The target was a TonB C-terminal domain-containing protein from Dysgonomonas, and the sequence used may represent one domain of it. Its site offered a hydrophobic patch on a set of strands, bordered by charged side chains and loops. The binder was a 73-residue miniprotein with three helices.

Target sequence: MISISSLSAQNGVSAKLIPVEVESADIIAPQFPGGEAGLYKFIESNTRYPYLLLKIDMEGDLDIKFNVDKNGVVQDVEITRGFDPVADDEVIRMVKAMPRWIPATHSGQPVKMDQKLTISFKADDNLKKRAKEQREKEPNDNFYIGSLIINETDLSGIDSGEVAPGVISQSDTLLNRSPQFPGGKDALEAYLKSNLKYPKRAIQMGIEGRVIFNILISEQGEISRIALFKGIFRDCNEEAFYLIKKMPKWIPGLKDGKPAPMEVMLPIPFVLPK

Starting binder: KKSFYENIKDRMVKGFPENKEEIEKAGNEFLDAIKITFKKGSGASPEDEERLERTKKKFVDLVDELLHRKYFG

Folding the sequences together gives this model.
Amino acid sequence: MISISSLSAQNGVSAKLIPVEVESADIIAPQFPGGEAGLYKFIESNTRYPYLLLKIDMEGDLDIKFNVDKNGVVQDVEITRGFDPVADDEVIRMVKAMPRWIPATHSGQPVKMDQKLTISFKADDNLKKRAKEQREKEPNDNFYIGSLIINETDLSGIDSGEVAPGVISQSDTLLNRSPQFPGGKDALEAYLKSNLKYPKRAIQMGIEGRVIFNILISEQGEISRIALFKGIFRDCNEEAFYLIKKMPKWIPGLKDGKPAPMEVMLPIPFVLPK
Amino acid sequence: KKSFYENIKDRMVKGFPENKEEIEKAGNEFLDAIKITFKKGSGASPEDEERLERTKKKFVDLVDELLHRKYFG
């Protein structure tokens, strides 16, 4: 006998309806065909776990809002708390593909009403294993690794520090500075030299270049987000990602003498030995 | 409200003010291509896809070159 929980996790996508407060007891919320069970089955059957995120074991949640109009048609689809651009786009596509709902009513009359969902991406071990096996068959895939899915409100408080990582610019002061790799530029170069493992397939193919990430350094010096800006080859992109993930804590940036979260553009060079 | 690429463009202008016009031109052409292609959805033409790819490459390569010159050149 297969349990309900094991069936609901087969594609690694699940949903939860966020209750919407209603102003009056005379309001009946919109209903998906088949009720909540029908809604969750539709979402789980029609939302694809982005293959690249699944391959690297990236999991997360996003929040989405939309309006169900008086005719039951989905309108005004918006990600209110994102996860990753590829995942966000897939969920937007899925929500726009929904059939007509039974519209909300107020005293028996159809009215438009917002609906809110949390969509969760979490793979079980079997799905992860299948994704890893498929990944090994696609060495030239442009690997997208992203965690820069924050609505504009979250970004408004994040300072735009220096473009360059770990280097004190001439504009840095005691009160305002960019995040730094511990030990500065020389230590960063030593870290990369000592820890970068040039992928065998990239060597065989003669692949060189720079993989560029946009990373968020928190006020505590933690790397809290890693987003790929430029890739060159899947294996190189993955190696660069894991290099960044294994870095020690950074020295956080300062804004007006206080630690502040700041983004850094970080190039990781892949240069073949002569 | 700012997209990932728009945020990167604005930060590159701050970091490389002498290249402001070049960065804004390449970035805005790419951002415009994104907007046009997204607006058309499945109706996007091969010309729209080519423009998107070309403008993306131009902007990304500019960012890469500027970062390289500052730290490695």

All structures and changes in binding came from computation, not experiment.

Initially, the binder's first and third helices formed the interface. Its F4, Y5, I8, F59, V60 and V63 gathered around target F229, while its L67 lay against target V163, I212, M265 and P267. Salt bridges joined binder R11 to target E263, and binder D64 to target R210 and K230. Each mutant was made from the working design, the best binder so far, and compared with it.

The first mutant, F38N in helix 2, was predicted to bind more tightly. The phenylalanine had made no stable contact. In a shifted pose, the asparagine hydrogen-bonded to target K96, and its backbone paired with target D76 and V77. Binder T37 and K39 added hydrogen bonds nearby, and F4 reached target P85. A small polar residue apparently helped helix 2 settle against this polar edge. The swap was kept.

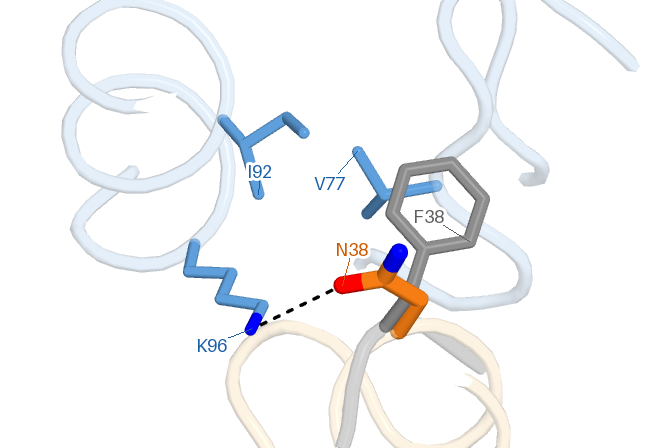
F38N beside target V77, I92 and K96, with the old binder laid onto the new pose, the old side chain gray, the new one orange and target residues blue. Dashes in these pictures mark polar contacts in a single prediction; the discussion ignores those that don't recur across predictions.

Combining R11N in helix 1, S42M in a loop and D64F in helix 3 gave a mutant that scored far below the working design. No reliable pose emerged. The swaps removed the charges that had paired with target E263, R210 and K230, along with a hydroxyl bonded to the backbone of target V74. Any of these losses could have mattered, and all three swaps were discarded.

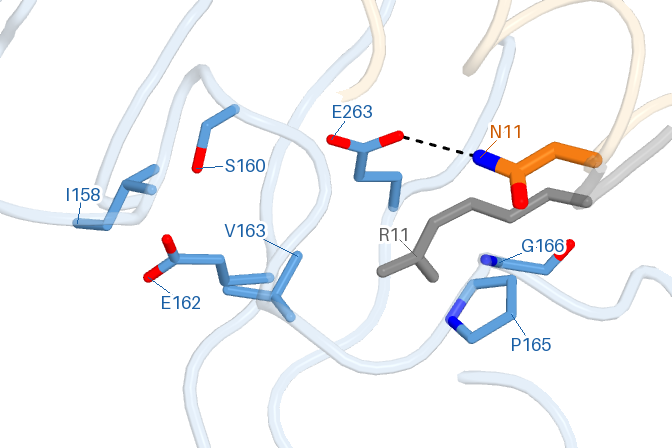
R11N with target I158, S160, E162, V163, P165, G166 and E263.

V60I, in helix 3, scored about level with the working design. Both side chains rested on target F229 and K230, suggesting that the extra carbon fitted but found nothing new to touch. Valine stayed.

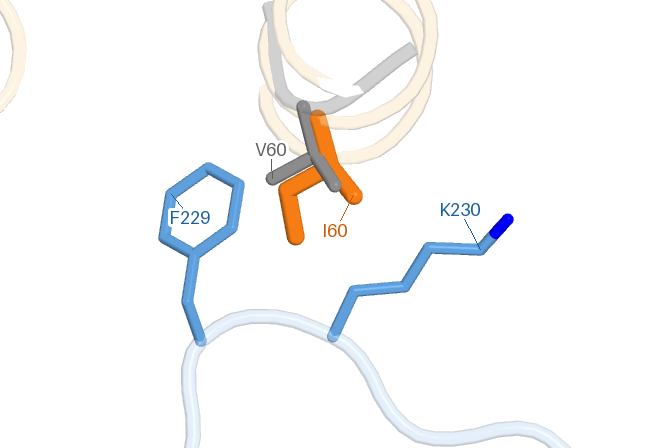
V60I with target F229 and K230.

The pairing of Y5F in helix 1 with Y71D in helix 3 underperformed in silico. Binder position 5 still met target F229 without its hydroxyl. Y71 had lain against target A164 and P165, with a backbone hydrogen bond to K185, whereas the aspartate formed a salt bridge with target R210. Binder F4 and F72 also lost contact with target P85 and P267, respectively. The new charge pair may not have repaid the lost packing, and neither swap was retained.

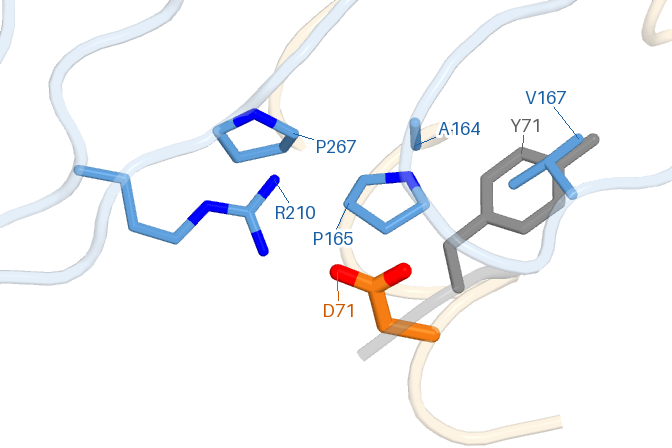
Y71D with target A164, P165, V167, R210 and P267.

A mutant with one swap per helix, Y5K, T37V and K70Y, was superior by the score. Binder K5 exchanged the ring's contact with target F229 for a salt bridge to D89, and V37 leaned on target K96 where threonine had hydrogen-bonded. Previously unengaged, position 70 now lay against target V167, I168 and K185 and hydrogen-bonded to V167 and K185. Binder Y71 gained contacts with target M265 and L266, although a few others disappeared, including the bond from N38 to target K96. Broader aromatic packing plausibly helped, but no swap was isolated. All three were carried forward.

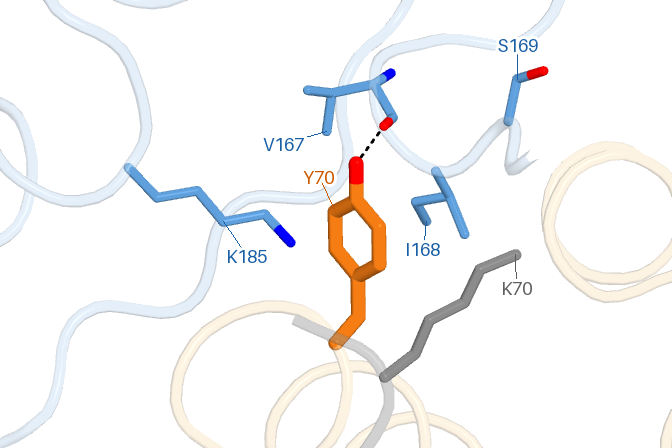
K70Y with target V167, I168, S169 and K185.

With N38M in helix 2 and K56E and L67I in helix 3, the binder was predicted to bind far more weakly. The pose shifted, binder positions 38 and 39 let go of the target's D76–V77 segment, and K5 lost its salt bridge. Binder K56 had only grazed target Y144, and glutamate found no partner. I67 retained target M265 and P267 but lost I212, perhaps because isoleucine branches closer to the backbone. Polar and hydrophobic contacts had suffered together, and the mutant was set aside.

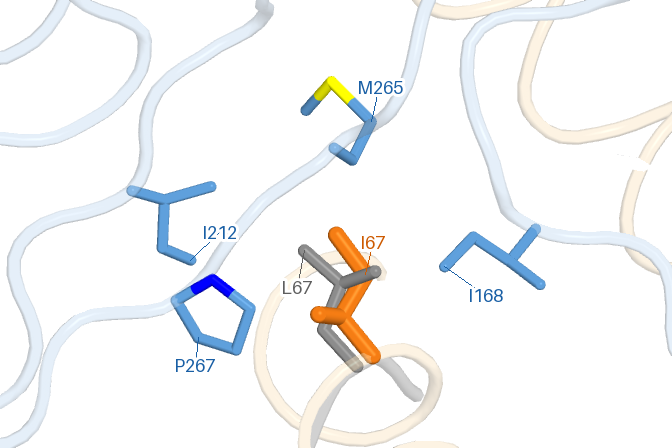
L67I with target I168, I212, M265 and P267.

I8T and R11M in helix 1, together with E53Q in helix 3, left the score essentially unchanged. The smaller T8 kept target F229 and M265 but lost N214. M11 replaced the salt bridge to target E263 with packing along P165 and E263 to M265, while binder N7 gained a hydrogen bond to E263. Position 53 had no lasting contact either way. Gains and losses may have cancelled, and the working design stood.

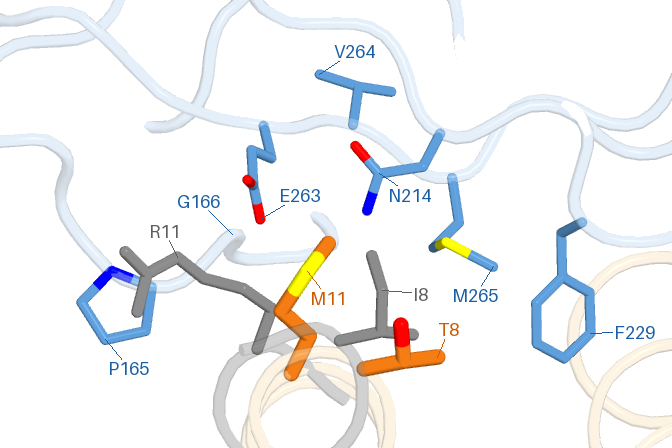
R11M and I8T with target P165, G166, N214, F229, E263, V264 and M265.

The helix 1 swaps R11Q and K14A outperformed the working design in silico. In place of arginine's salt bridge, glutamine hydrogen-bonded to both target N214 and E263, and binder N7 also bonded to E263. An amide, able to donate and accept hydrogen bonds, may have suited this polar pair. Alanine gave up lysine's contact with target P165 and merely brushed I168, leaving its contribution uncertain. Both swaps were adopted.

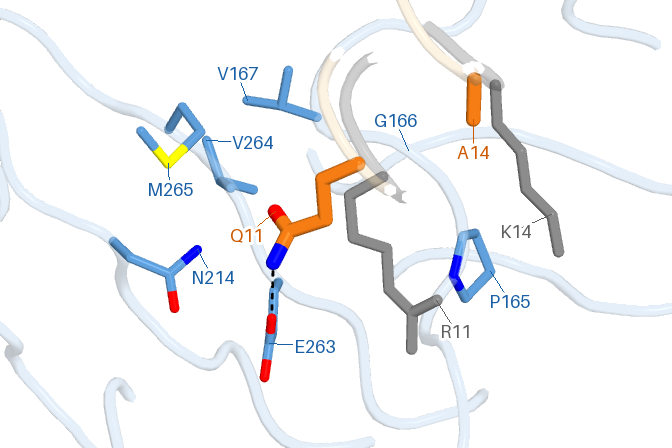
R11Q and K14A with target P165, G166, V167, N214, E263, V264 and M265.

G15V in helix 1 with D64N in helix 3 proved greatly inferior by the score. Glycine's backbone bond to target Q170 gave way to glancing contacts by valine. N64 still touched target I212, but a hydrogen bond to R210 replaced the salt bridges to R210 and K230. Binder F16, S42 and E49 lost contacts too. Neutralizing a residue facing two positive charges was a likely cost, though added bulk at position 15 could also have hurt. Neither swap was kept.

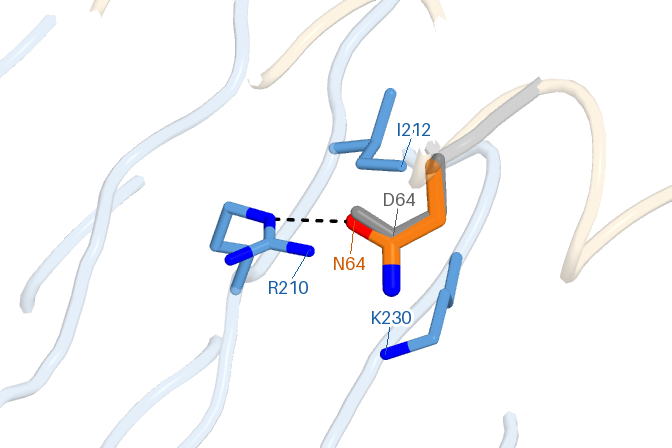
D64N with target R210, I212 and K230.

The mutant carrying K1L at the amino terminus and K39P in helix 2 scored on a par with the working design. Leucine found target D159, where lysine had been unengaged. Proline, lacking both a charge and a backbone NH, lost the salt bridge and backbone bond to target D76, and binder N38 and S42 lost their backbone pairing as well. These bonds thus seemed dispensable here, unless the leucine compensated. The swaps were not taken forward.

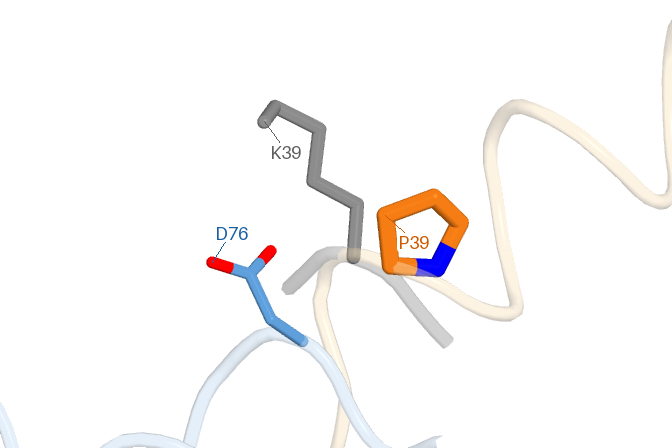
K39P with target D76.

On its own, M12R in helix 1 scored far below the working design and was rejected. Methionine had only lightly touched target M265, and the mutant could not be placed with confidence, so the contacts offered no explanation. A long, charged side chain may have been hard to accommodate beside the hydrophobic patch.

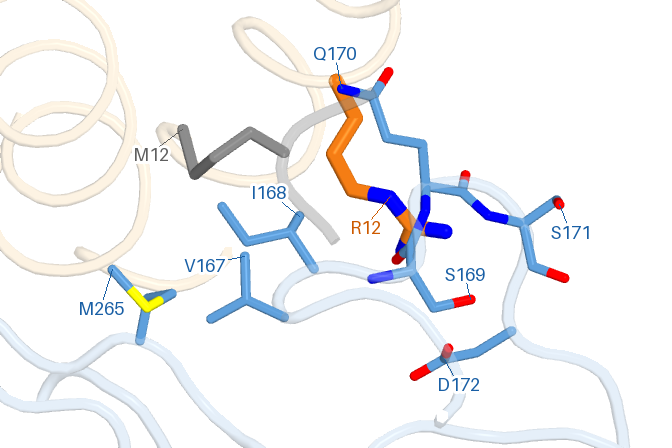
M12R laid onto the earlier design's pose, with target V167, I168, S169, Q170, S171, D172 and M265.

A14T in helix 1 and P17H in the following loop were together predicted to weaken binding greatly. Threonine, like alanine, only skimmed the target, and neither residue at position 17 engaged it. Yet the pose moved, and binder N38 and K39 lost their backbone pairing. Since a similar loss had been tolerated in the K39P mutant, altered shape at the end of helix 1 was a possible cause. Alanine and proline remained.

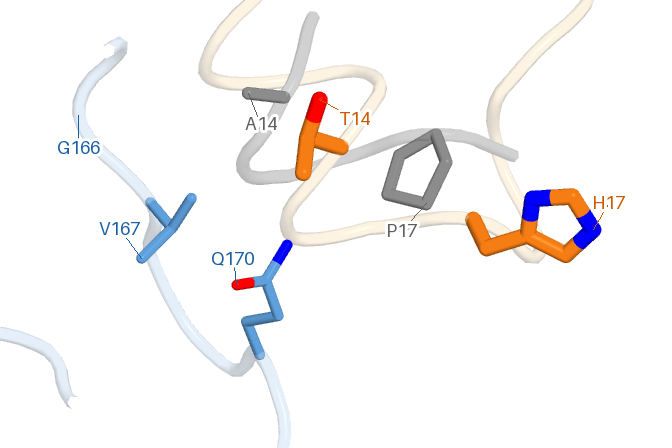
A14T and P17H with target G166, V167 and Q170.

The mutant with K5M and N7D in helix 1 and Y71N in helix 3 underperformed by a wide margin in silico. M5 touched target L148 and F229 but surrendered the salt bridge to D89. D7 put a negative charge beside target E263, formerly a hydrogen-bond partner. N71 kept only target K185, losing tyrosine's contacts with L188 and M265 to P267, and the pose shifted. Repulsion and lost packing could both have contributed, and the swaps were dropped.

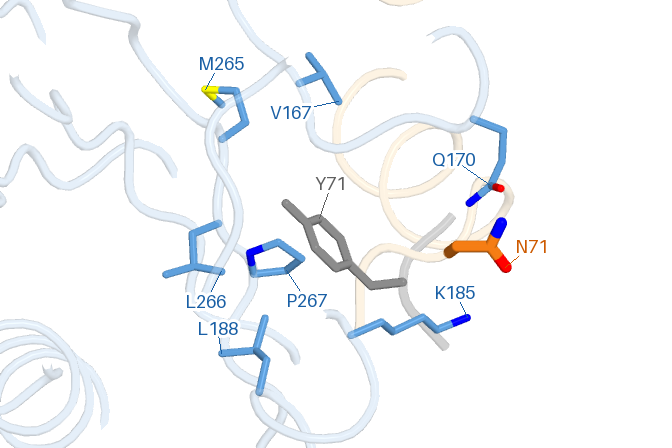
Y71N with target V167, Q170, K185, L188, M265, L266 and P267.

V37T in helix 2 and H68E in helix 3 scored above the working design. The restored threonine hydrogen-bonded to target K96 again. Glutamate lost histidine's hydrogen bond to target R210 but stayed against it, perhaps favored by the opposite charge, although no salt bridge appeared. Binder F4 and K5 gained contact with target I145, while E49 lost its salt bridge to target K96. Both swaps were kept, their separate effects unresolved.

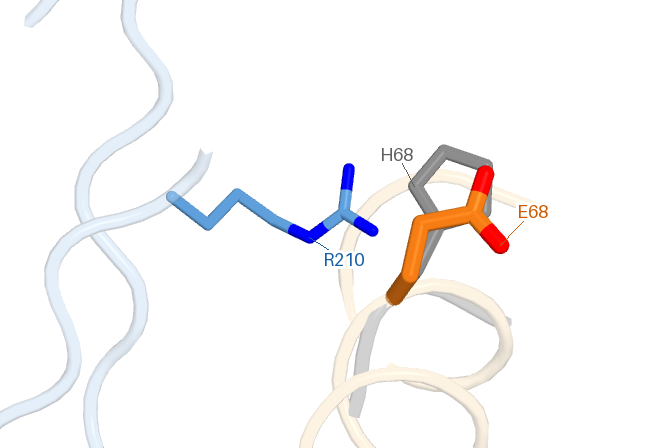
H68E with target R210.

This mutant was the best design overall. Carrying Y5K, R11Q, K14A, F38N, H68E and K70Y, it scored far above the start and had a confidently predicted interface.

Final binder: KKSFKENIKDQMVAGFPENKEEIEKAGNEFLDAIKITNKKGSGASPEDEERLERTKKKFVDLVDELLERYYFG

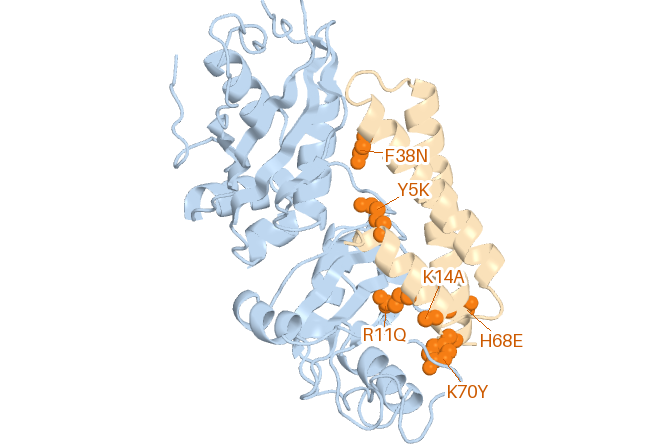
The final complex, with the target pale blue, the binder pale orange and side chains that differ from the start as orange spheres.

The predictions favored a hydrophobic center, with binder F4, I8, F59, V60, V63 and L67 covering the patch around target I212, F229 and M265. Aromatic residues at binder positions 70 to 72 extended it toward target I168, K185 and P267. At the rim, they favored complementary polar groups: aspartate at 64 for target R210 and K230, with glutamate nearby at 68, lysine at 5 for target D89, amides at 7 and 11 for target E263, and small polar residues at 37 and 38 for target K96. Of the retained swaps, only F38N was tested alone. The clearest thing to avoid was arginine at binder position 12. Combined swaps also argued against neutralizing position 64, removing the ring at 71, placing an acid beside target E263, or disturbing binder A14, G15 and P17.